A minibinder for a DUF6916 domain-containing protein from Comamonas

Target sequence: MTLPDTTYQLDDAVWTRVLTQEMASQLQGQSLVFLAGDTAGQTQQIPLLVTAFEAQSRAAPGMAAYRLNFQGPTAPVLPSQTYRARHAEWGDFAIMVSATGADAQGVYYEAQFSHAL

Starting binder sequence: KELVVPIKVNGKSYNHPAIVDKDKKIESDPKEINGVPYKVVDKGDYVEVFIKVGEYLFDIYLLKQDDETLLKQVRQSIKFLQQNYDNIKKLLQ

Predicted starting complex, target first:
């Protein structure tokens, strides 16, 4: 995936798909494959293991709010941007992640979600 | 119809689908950022942020935050929608 300034592609139906709280709550222990472009224009497939799901304890009745945490490989480190994230059964979602840390076992990421119910 | 509006504020990534309506306008007295009308409506435990870009009204649901963080979220949402409006328009047709 190239940088957003020149090759950002927001004409794909994936941008209208919602990863709901019910879906997200089932993901812990599973991987989503993030599709990332490199500077050579190739697509790399980067598996991110979902290590945690947390629903906000005081979410309003009319809305869901939750967080996913991920562990990926030590390289590459994914910059904060939106990726096509592929689930083996449900297909693709657009998910923005931010790195929160790294250690010898991997790079860790977080994504926040909120939507109307 | 919904559209994911991803933003980064204070080091965190927020992935909130906006509810999108064509040809609707913001009810009463919007504010503006860079010529883009918006309005924040307090719903108690959360807020709704309405943003009008071109033909579309975007309705975004956010947890309550301090005013500074909320304003950053609004600014980043407007920036995303403005920068990508032509592609968003094609997608929503």
């Amino acid at each position: 995936m190239t940088l957003p300034d020149t090759t950002y592609q927001l004409d794909d139906a994936v941008w209208t798909r919602v990863l709901t709280q019910e879906m997200a709550s089932q993901l812990q222990g599973q991987s989503l494959v993030f599709l990332a472009g490199d500077t050579a224009g190739q697509t790399q497939q980067i598996p991110l293991l979902v290590t945690a799901f947390e629903a906000q304890s005081r979410a309003a009745p009319g809305m869901a709010a939750y967080r996913l945490n991920f562990q990926g490989p030590t390289a590459p480190v994914l910059p904060s941007q939106t990726y096509r994230a592929r689930h083996a059964e449900w297909g693709d979602f657009a998910i923005m992640v931010s790195a929160t840390g790294a250690d010898a076992q991997g790079v860790y990421y977080e994504a926040q979600f909120s939507h109307a119910l | 119809k919904e559209l994911v509006v991803p933003i980064k504020v204070n080091g965190k990534s927020y992935n909130h689908p906006a509810i999108v309506d064509k040809d609707k306008k913001i009810e009463s007295d919007p504010k503006e950022i860079n010529g883009v009308p918006y309005k924040v409506v307090d719903k108690g435990d959360y807020v709704e942020v309405f943003i009008k870009v071109g033909e579309y009204l975007f309705d975004i649901y956010l947890l309550k935050q301090d005013d500074e963080t909320l304003l950053k979220q609004v600014r980043q949402s407007i920036k995303f929608l403005q920068q990508n409006y032509d592609n968003i328009k094609k997608l929503l047709q």

All structures and outcomes here are computed predictions, with no affinity measurement behind them.

Trial 1. The swap is Asn84 to Val, in the binder's first helix, where the asparagine rests against target Leu10. The predicted effect is strongly negative, and the starting design remains the baseline. The variant cannot be placed reliably on the target. Valine might seem a natural partner for leucine, but its branching near the backbone may suit this helical site poorly.

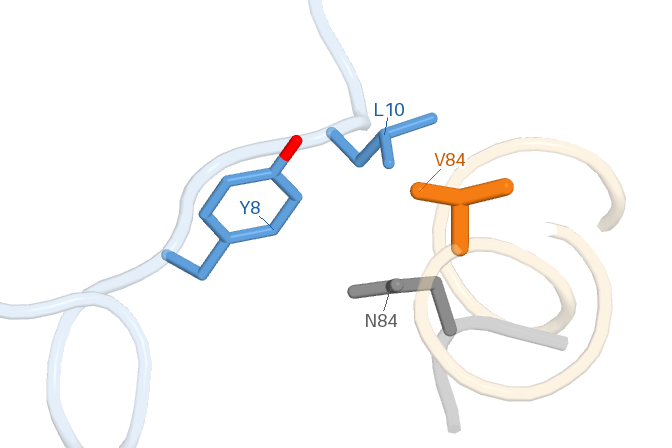
Binder Asn84 to Val, overlaid on the earlier pose near target Tyr8 and Leu10, with the old side chain gray, the new one orange and target residues blue. Each close-up shows one of several predicted models, with close polar atoms joined by dashes; a bond that most other predictions lack is treated as absent in the text.

Trial 2. Binder Gly11 to Val alters a loop residue that only grazes target Ser98. The swap is dropped, its predicted effect being sharply negative. No dependable complex emerges. Glycine can adopt backbone angles that valine resists, and this turn may need them.

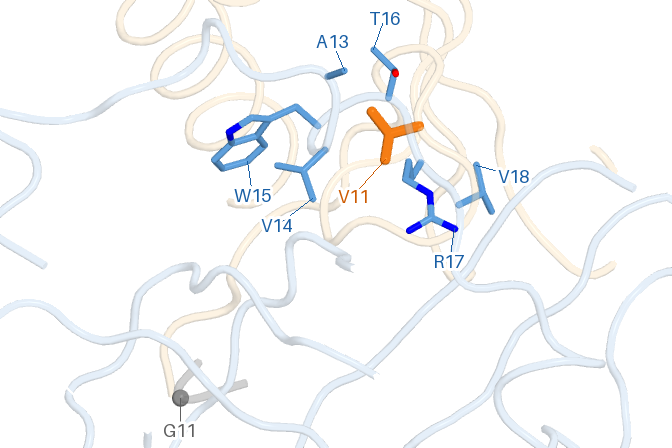
Binder Gly11 to Val, overlaid on the earlier pose, with target Ala13 through Val18.

Trial 3. Leu91 to Phe changes a residue late in the binder's helix that lies against target Asp11 and Thr16. Here the predicted effect is strongly negative, so leucine stays. The binder's position becomes uncertain, perhaps because a rigid ring is too bulky for the space.

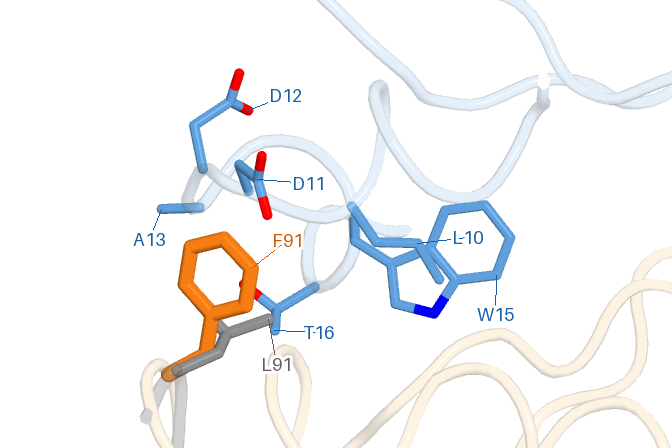
Binder Leu91 to Phe, with target Asp11, Trp15 and Thr16.

Trial 4. The swap is Asn15 to Lys, in the binder's second strand. The asparagine nestles among target Ile95, Met96 and Phe113, hydrogen bonds to the backbone of Met96 and Gln112, and also pairs with Gln112 through its own backbone. A large negative effect is predicted, and the baseline stands. No convincing binding arrangement is found. Lysine probably cannot reproduce the short amide's hydrogen bonds, and it brings a charge into largely nonpolar surroundings.

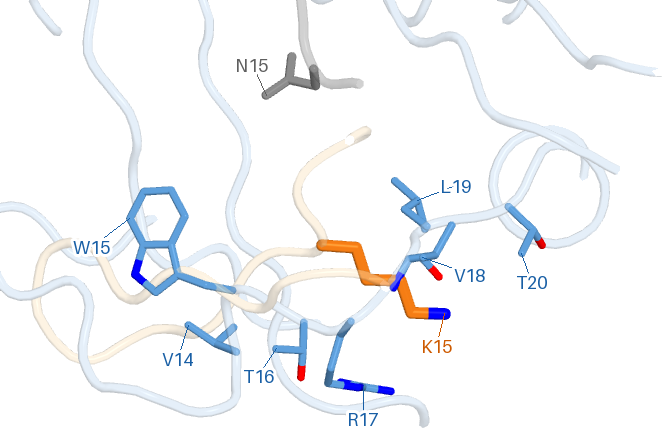
Binder Asn15 to Lys, overlaid on the earlier pose, with target Val14 through Thr20.

Trial 5. Binder Asn84 to Phe replaces the amide that touches target Leu10 with an aromatic ring. The predicted effect is heavily negative, and the swap is discarded. As with valine, the complex is unresolved, suggesting that a more hydrophobic side chain is not enough to improve this contact.

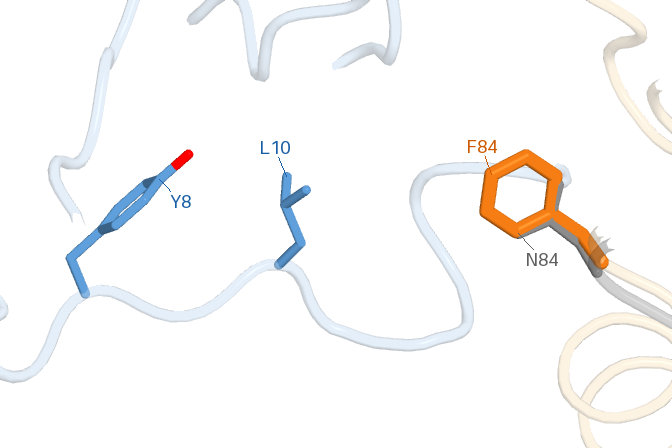
Binder Asn84 to Phe, with target Tyr8 and Leu10.

Trial 6. Ser13 to Ala removes a hydroxyl from the binder's second strand. The serine touches target Met96 and Val97, hydrogen bonds to Ser98 and to the backbone of Val97 and Ser98, and pairs backbone to backbone with Gln112. The predicted effect is positive, making this the new baseline. Alanine keeps the packing and the Gln112 pairing, while binder Gly11 gains a backbone hydrogen bond to Ser98. The hydroxyl's bonds appear dispensable, and a methyl group may sit more comfortably beside methionine and valine.

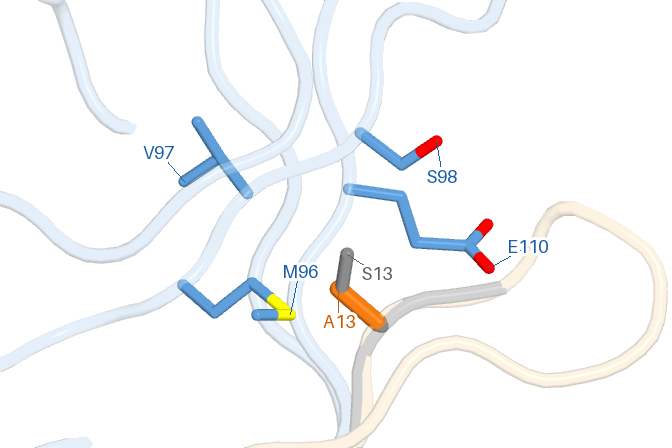
Binder Ser13 to Ala, with target Met96, Val97, Ser98 and Glu110.

Trial 7. Binder Asn84 to Ile puts a branched hydrocarbon in place of the asparagine beside target Leu10. The predicted effect is negative, and the Ala13 baseline holds. Isoleucine still touches Leu10, and binder Asn87 and Lys90 now reach target Asp11. However, binder Leu91 loses target Thr16, and binder Ile19 loses target Ala116. With valine, phenylalanine and isoleucine all faring worse, this site seems to prefer its small polar residue.

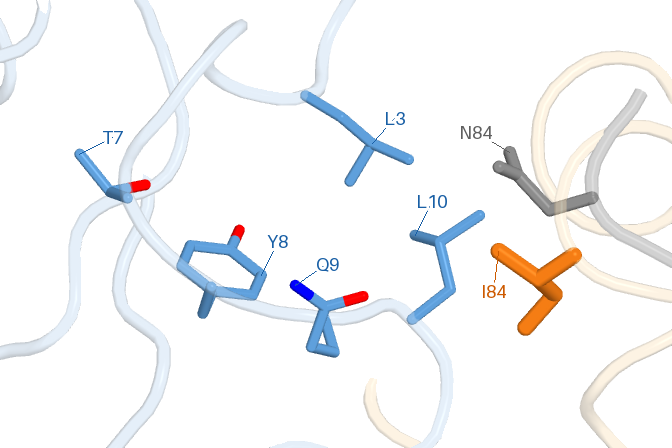
Binder Asn84 to Ile, with target Tyr8, Gln9 and Leu10.

Trial 8. Two binder swaps come together, His16 to Leu in the second strand and Lys79 to Arg in the helix. The histidine just brushes target Ser114, and the lysine has no lasting contact with the target. Their predicted effect is strongly positive, and both enter the baseline. Leu16 likewise only brushes Ser114 and Arg79 makes no persistent contact, but binder Asn15 gains a backbone pairing with Ser114. The gain may be indirect, through a better-seated strand or steadier fold, and neither swap can be credited alone.

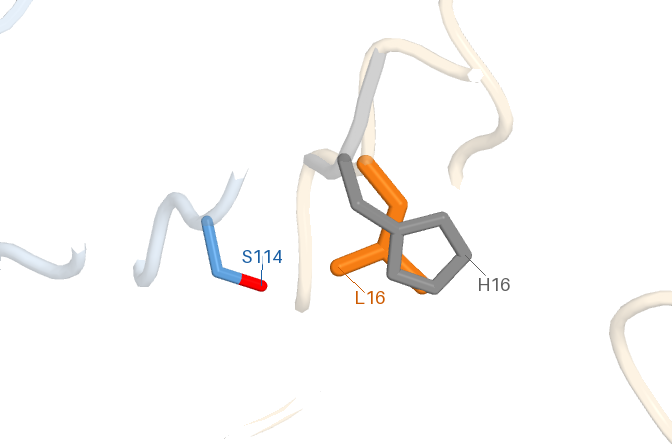
Binder His16 to Leu, with target Ser114.

Trial 9. Binder Ile19 to Pro accompanies Leu63 to Phe. Ile19, in the second strand, contacts target Ala116, while Leu63, in the sixth, meets target Met63 and Ala65. The pair has a large negative predicted effect and is set aside. Phe63 keeps both contacts and adds target Gln56 and Ala59, but Pro19 hardly reaches Ala116. Proline may distort the strand or the ring may crowd its neighbors; the trial cannot separate these possibilities.

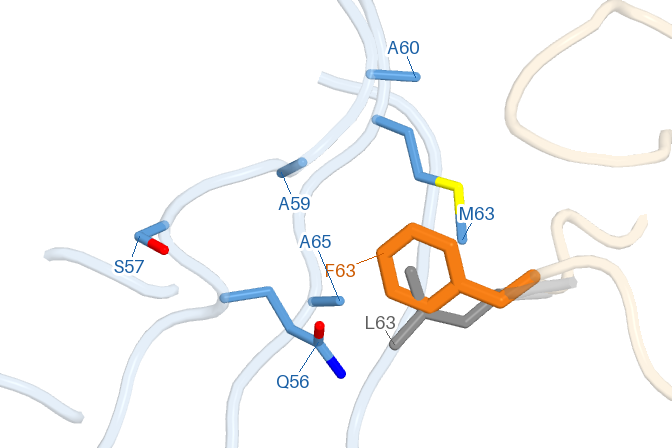
Binder Leu63 to Phe, with target Gln56, Ala59, Met63 and Ala65.

Trial 10. Binder Asn15 to Tyr alters the residue that sits among target Ile95, Met96 and Phe113 and hydrogen bonds to the backbone of Met96, Gln112 and Ser114. The baseline is kept, since the predicted effect is strongly negative. The variant has no well-defined place on the target. Like lysine, tyrosine is probably too long for a site fitted to a compact amide.

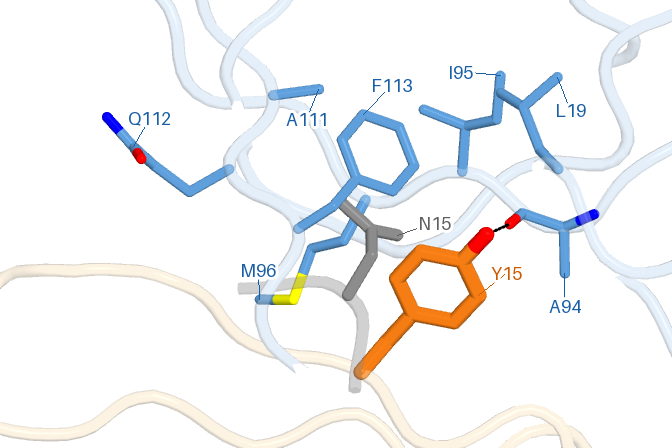
Binder Asn15 to Tyr, with target Ile95, Met96, Gln112 and Phe113.

Trial 11. Lys8 to Gln removes a charge from the binder's first strand, where lysine both touches and hydrogen bonds to target Ser80. The predicted effect is about neutral, and lysine is retained. Glutamine bonds to target Ser80 and Ser98, but binder Gly11 loses its Ser98 bond and binder Leu3 loses target Trp15. These changes may roughly cancel, and the charge seems unnecessary.

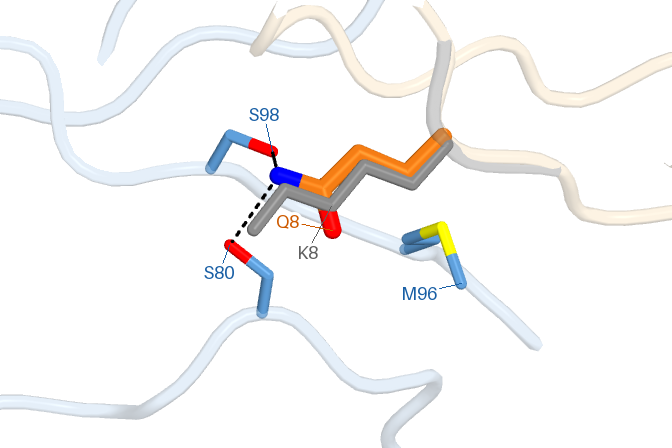
Binder Lys8 to Gln, with target Ser80, Met96 and Ser98.

Trial 12. Binder Leu91 to Ile reshapes the side chain next to target Asp11 and Thr16. Little change is predicted, so the baseline carries on. Isoleucine keeps Asp11 and trades Thr16 for Trp15. Elsewhere, binder Leu3 leaves Trp15, and binder Asp45 replaces Tyr46 against target Ala60. The site seems to accept an aliphatic residue of leucine's size more readily than phenylalanine.

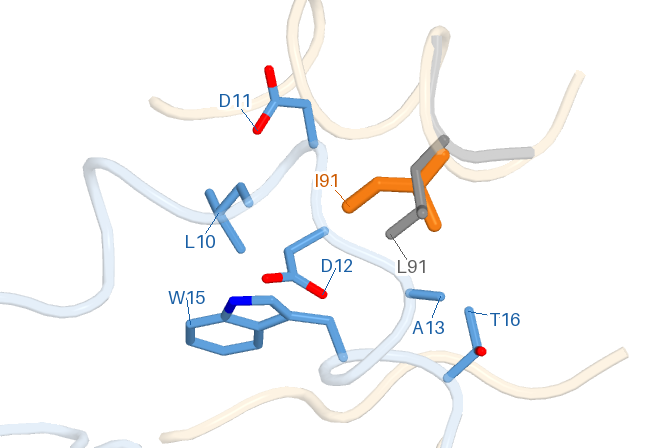
Binder Leu91 to Ile, with target Asp11, Trp15 and Thr16.

Trial 13. The swaps are Pro6 to Tyr and Ile7 to Tyr, in the binder's first strand. Proline lies against target Trp15 and Met96, while isoleucine only skims Met96. Together their predicted effect is strongly negative, and neither is kept. Tyr6 adds contacts with target Thr82 and Ala94 and bonds to the Ala94 backbone, while Tyr7 remains peripheral. Binder Asp45 gains target Ala60, but binder Ile19 loses Ala116 and binder Phe80 loses Leu10. The added bulk may unseat other parts of the interface, though either swap could be responsible.

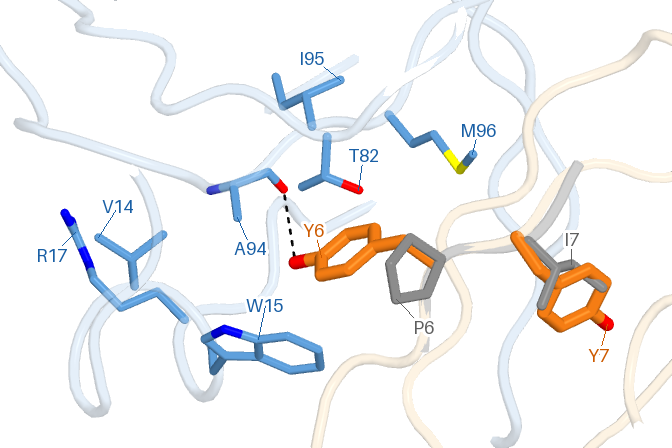
Binder Pro6 to Tyr and Ile7 to Tyr, with target Trp15, Thr82, Ala94 and Met96.

Trial 14. Binder Ala13 to Ile is combined with Leu63 to Thr. The alanine touches target Met96 and Val97 and pairs with the Gln112 backbone; the leucine touches target Met63 and Ala65. A large negative effect is predicted, leaving the baseline unchanged. No trustworthy complex forms in the prediction. Crowding at position 13 and lost hydrophobic contact at position 63 are both plausible causes.

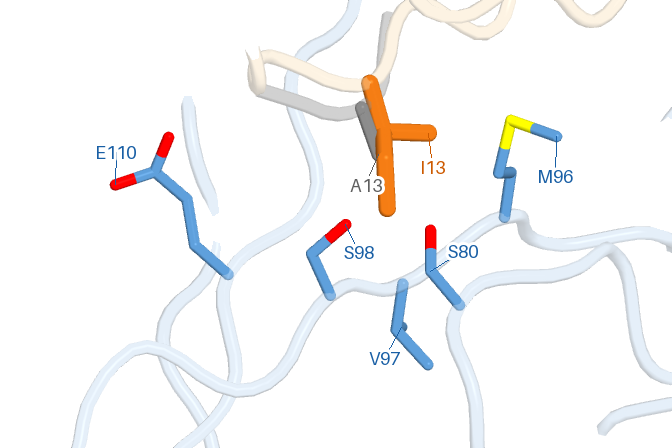
Binder Ala13 to Ile, with target Met96, Val97 and Ser98.

Trial 15. Binder Ala13 to Ile is now made alone, at the same contact with target Met96, Val97 and Gln112. Its predicted effect is strongly negative, so alanine stays. The binder again lacks a reliable position. This swap suffices to account for the previous result, leaving the effect of Thr63 unknown. There is probably room here only for a small residue such as serine or alanine.

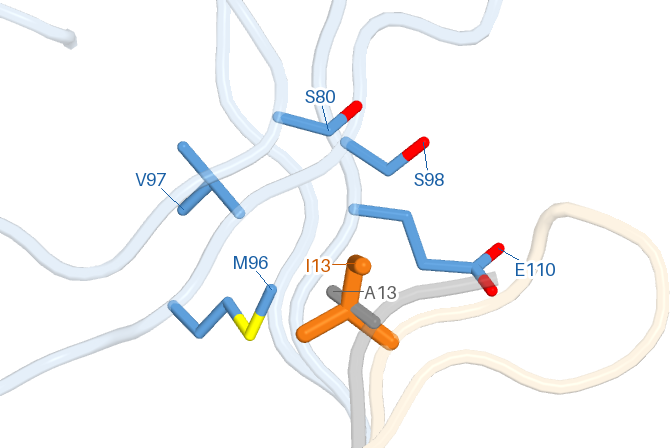
Binder Ala13 to Ile, with target Ser80, Met96, Val97 and Glu110.

Trial 16. Binder Asn15 to Trp comes with Tyr61 to Asn. Asn15 sits among target Ile95, Met96 and Phe113 and bonds to the nearby backbone. Tyr61, in the sixth strand, touches target Met63, His115 and Ala116 and makes a backbone hydrogen bond with Ser114. The predicted effect is strongly negative, and both are rejected. The binder docks differently, with its Trp15 against target Arg84 and its Asn61 against target Pro79 and Gln81, hydrogen bonding to the latter. Overfilling one site, stripping the ring from the other, or both may have displaced it.

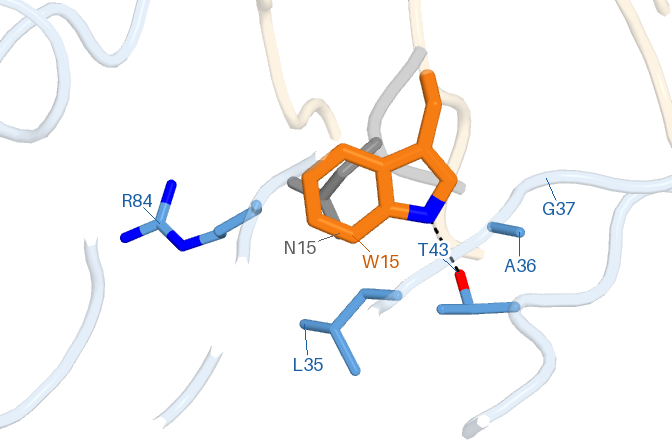
Binder Asn15 to Trp, with the earlier binder overlaid on the new pose, near target Leu35, Thr43 and Arg84.

The best design is the baseline from trial 8, carrying Ser13 to Ala, His16 to Leu and Lys79 to Arg. It is predicted to be far better than the start, with a confidently modelled interface.

Final binder sequence: KELVVPIKVNGKAYNLPAIVDKDKKIESDPKEINGVPYKVVDKGDYVEVFIKVGEYLFDIYLLKQDDETLLKQVRQSIRFLQQNYDNIKKLLQ

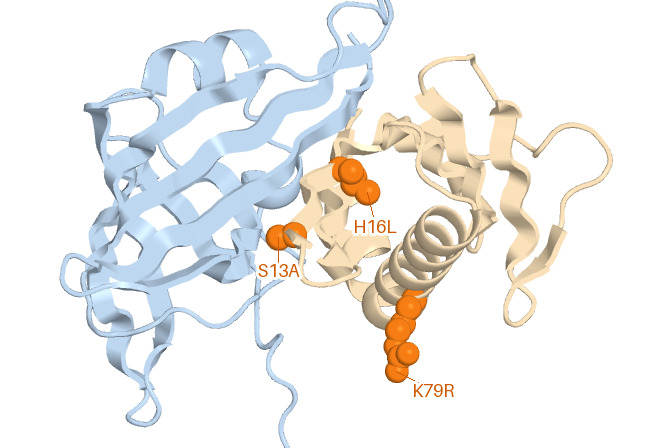
The final complex, with the target pale blue, the binder pale orange and side chains that differ from the start as orange spheres.

The predictions favor a binder whose second strand pairs with the target backbone at Gln112 and Ser114. Binder position 13 should be small, with alanine preferred beside target Met96 and Val97. Position 15 is best left as asparagine, which fits among target Ile95, Met96 and Phe113 while bonding to the backbone. Glycine is favored at 11, and Leu16 and Arg79 are supported as a pair.

Around this core, the modelled interface uses binder Leu3, Val4, Pro6 and Phe80 to cover target Trp15, and binder Tyr46, Tyr61 and Leu63 to cover target Met63, although none of these is tested alone. The binder's helix does best with asparagine at 84, beside target Leu10, and leucine or isoleucine at 91. Position 8 accepts lysine or glutamine near target Ser80. The predictions argue against larger side chains at binder positions 11, 13 and 15, hydrophobic replacements at 84, phenylalanine at 91, and adding local contacts at the expense of the overall fit.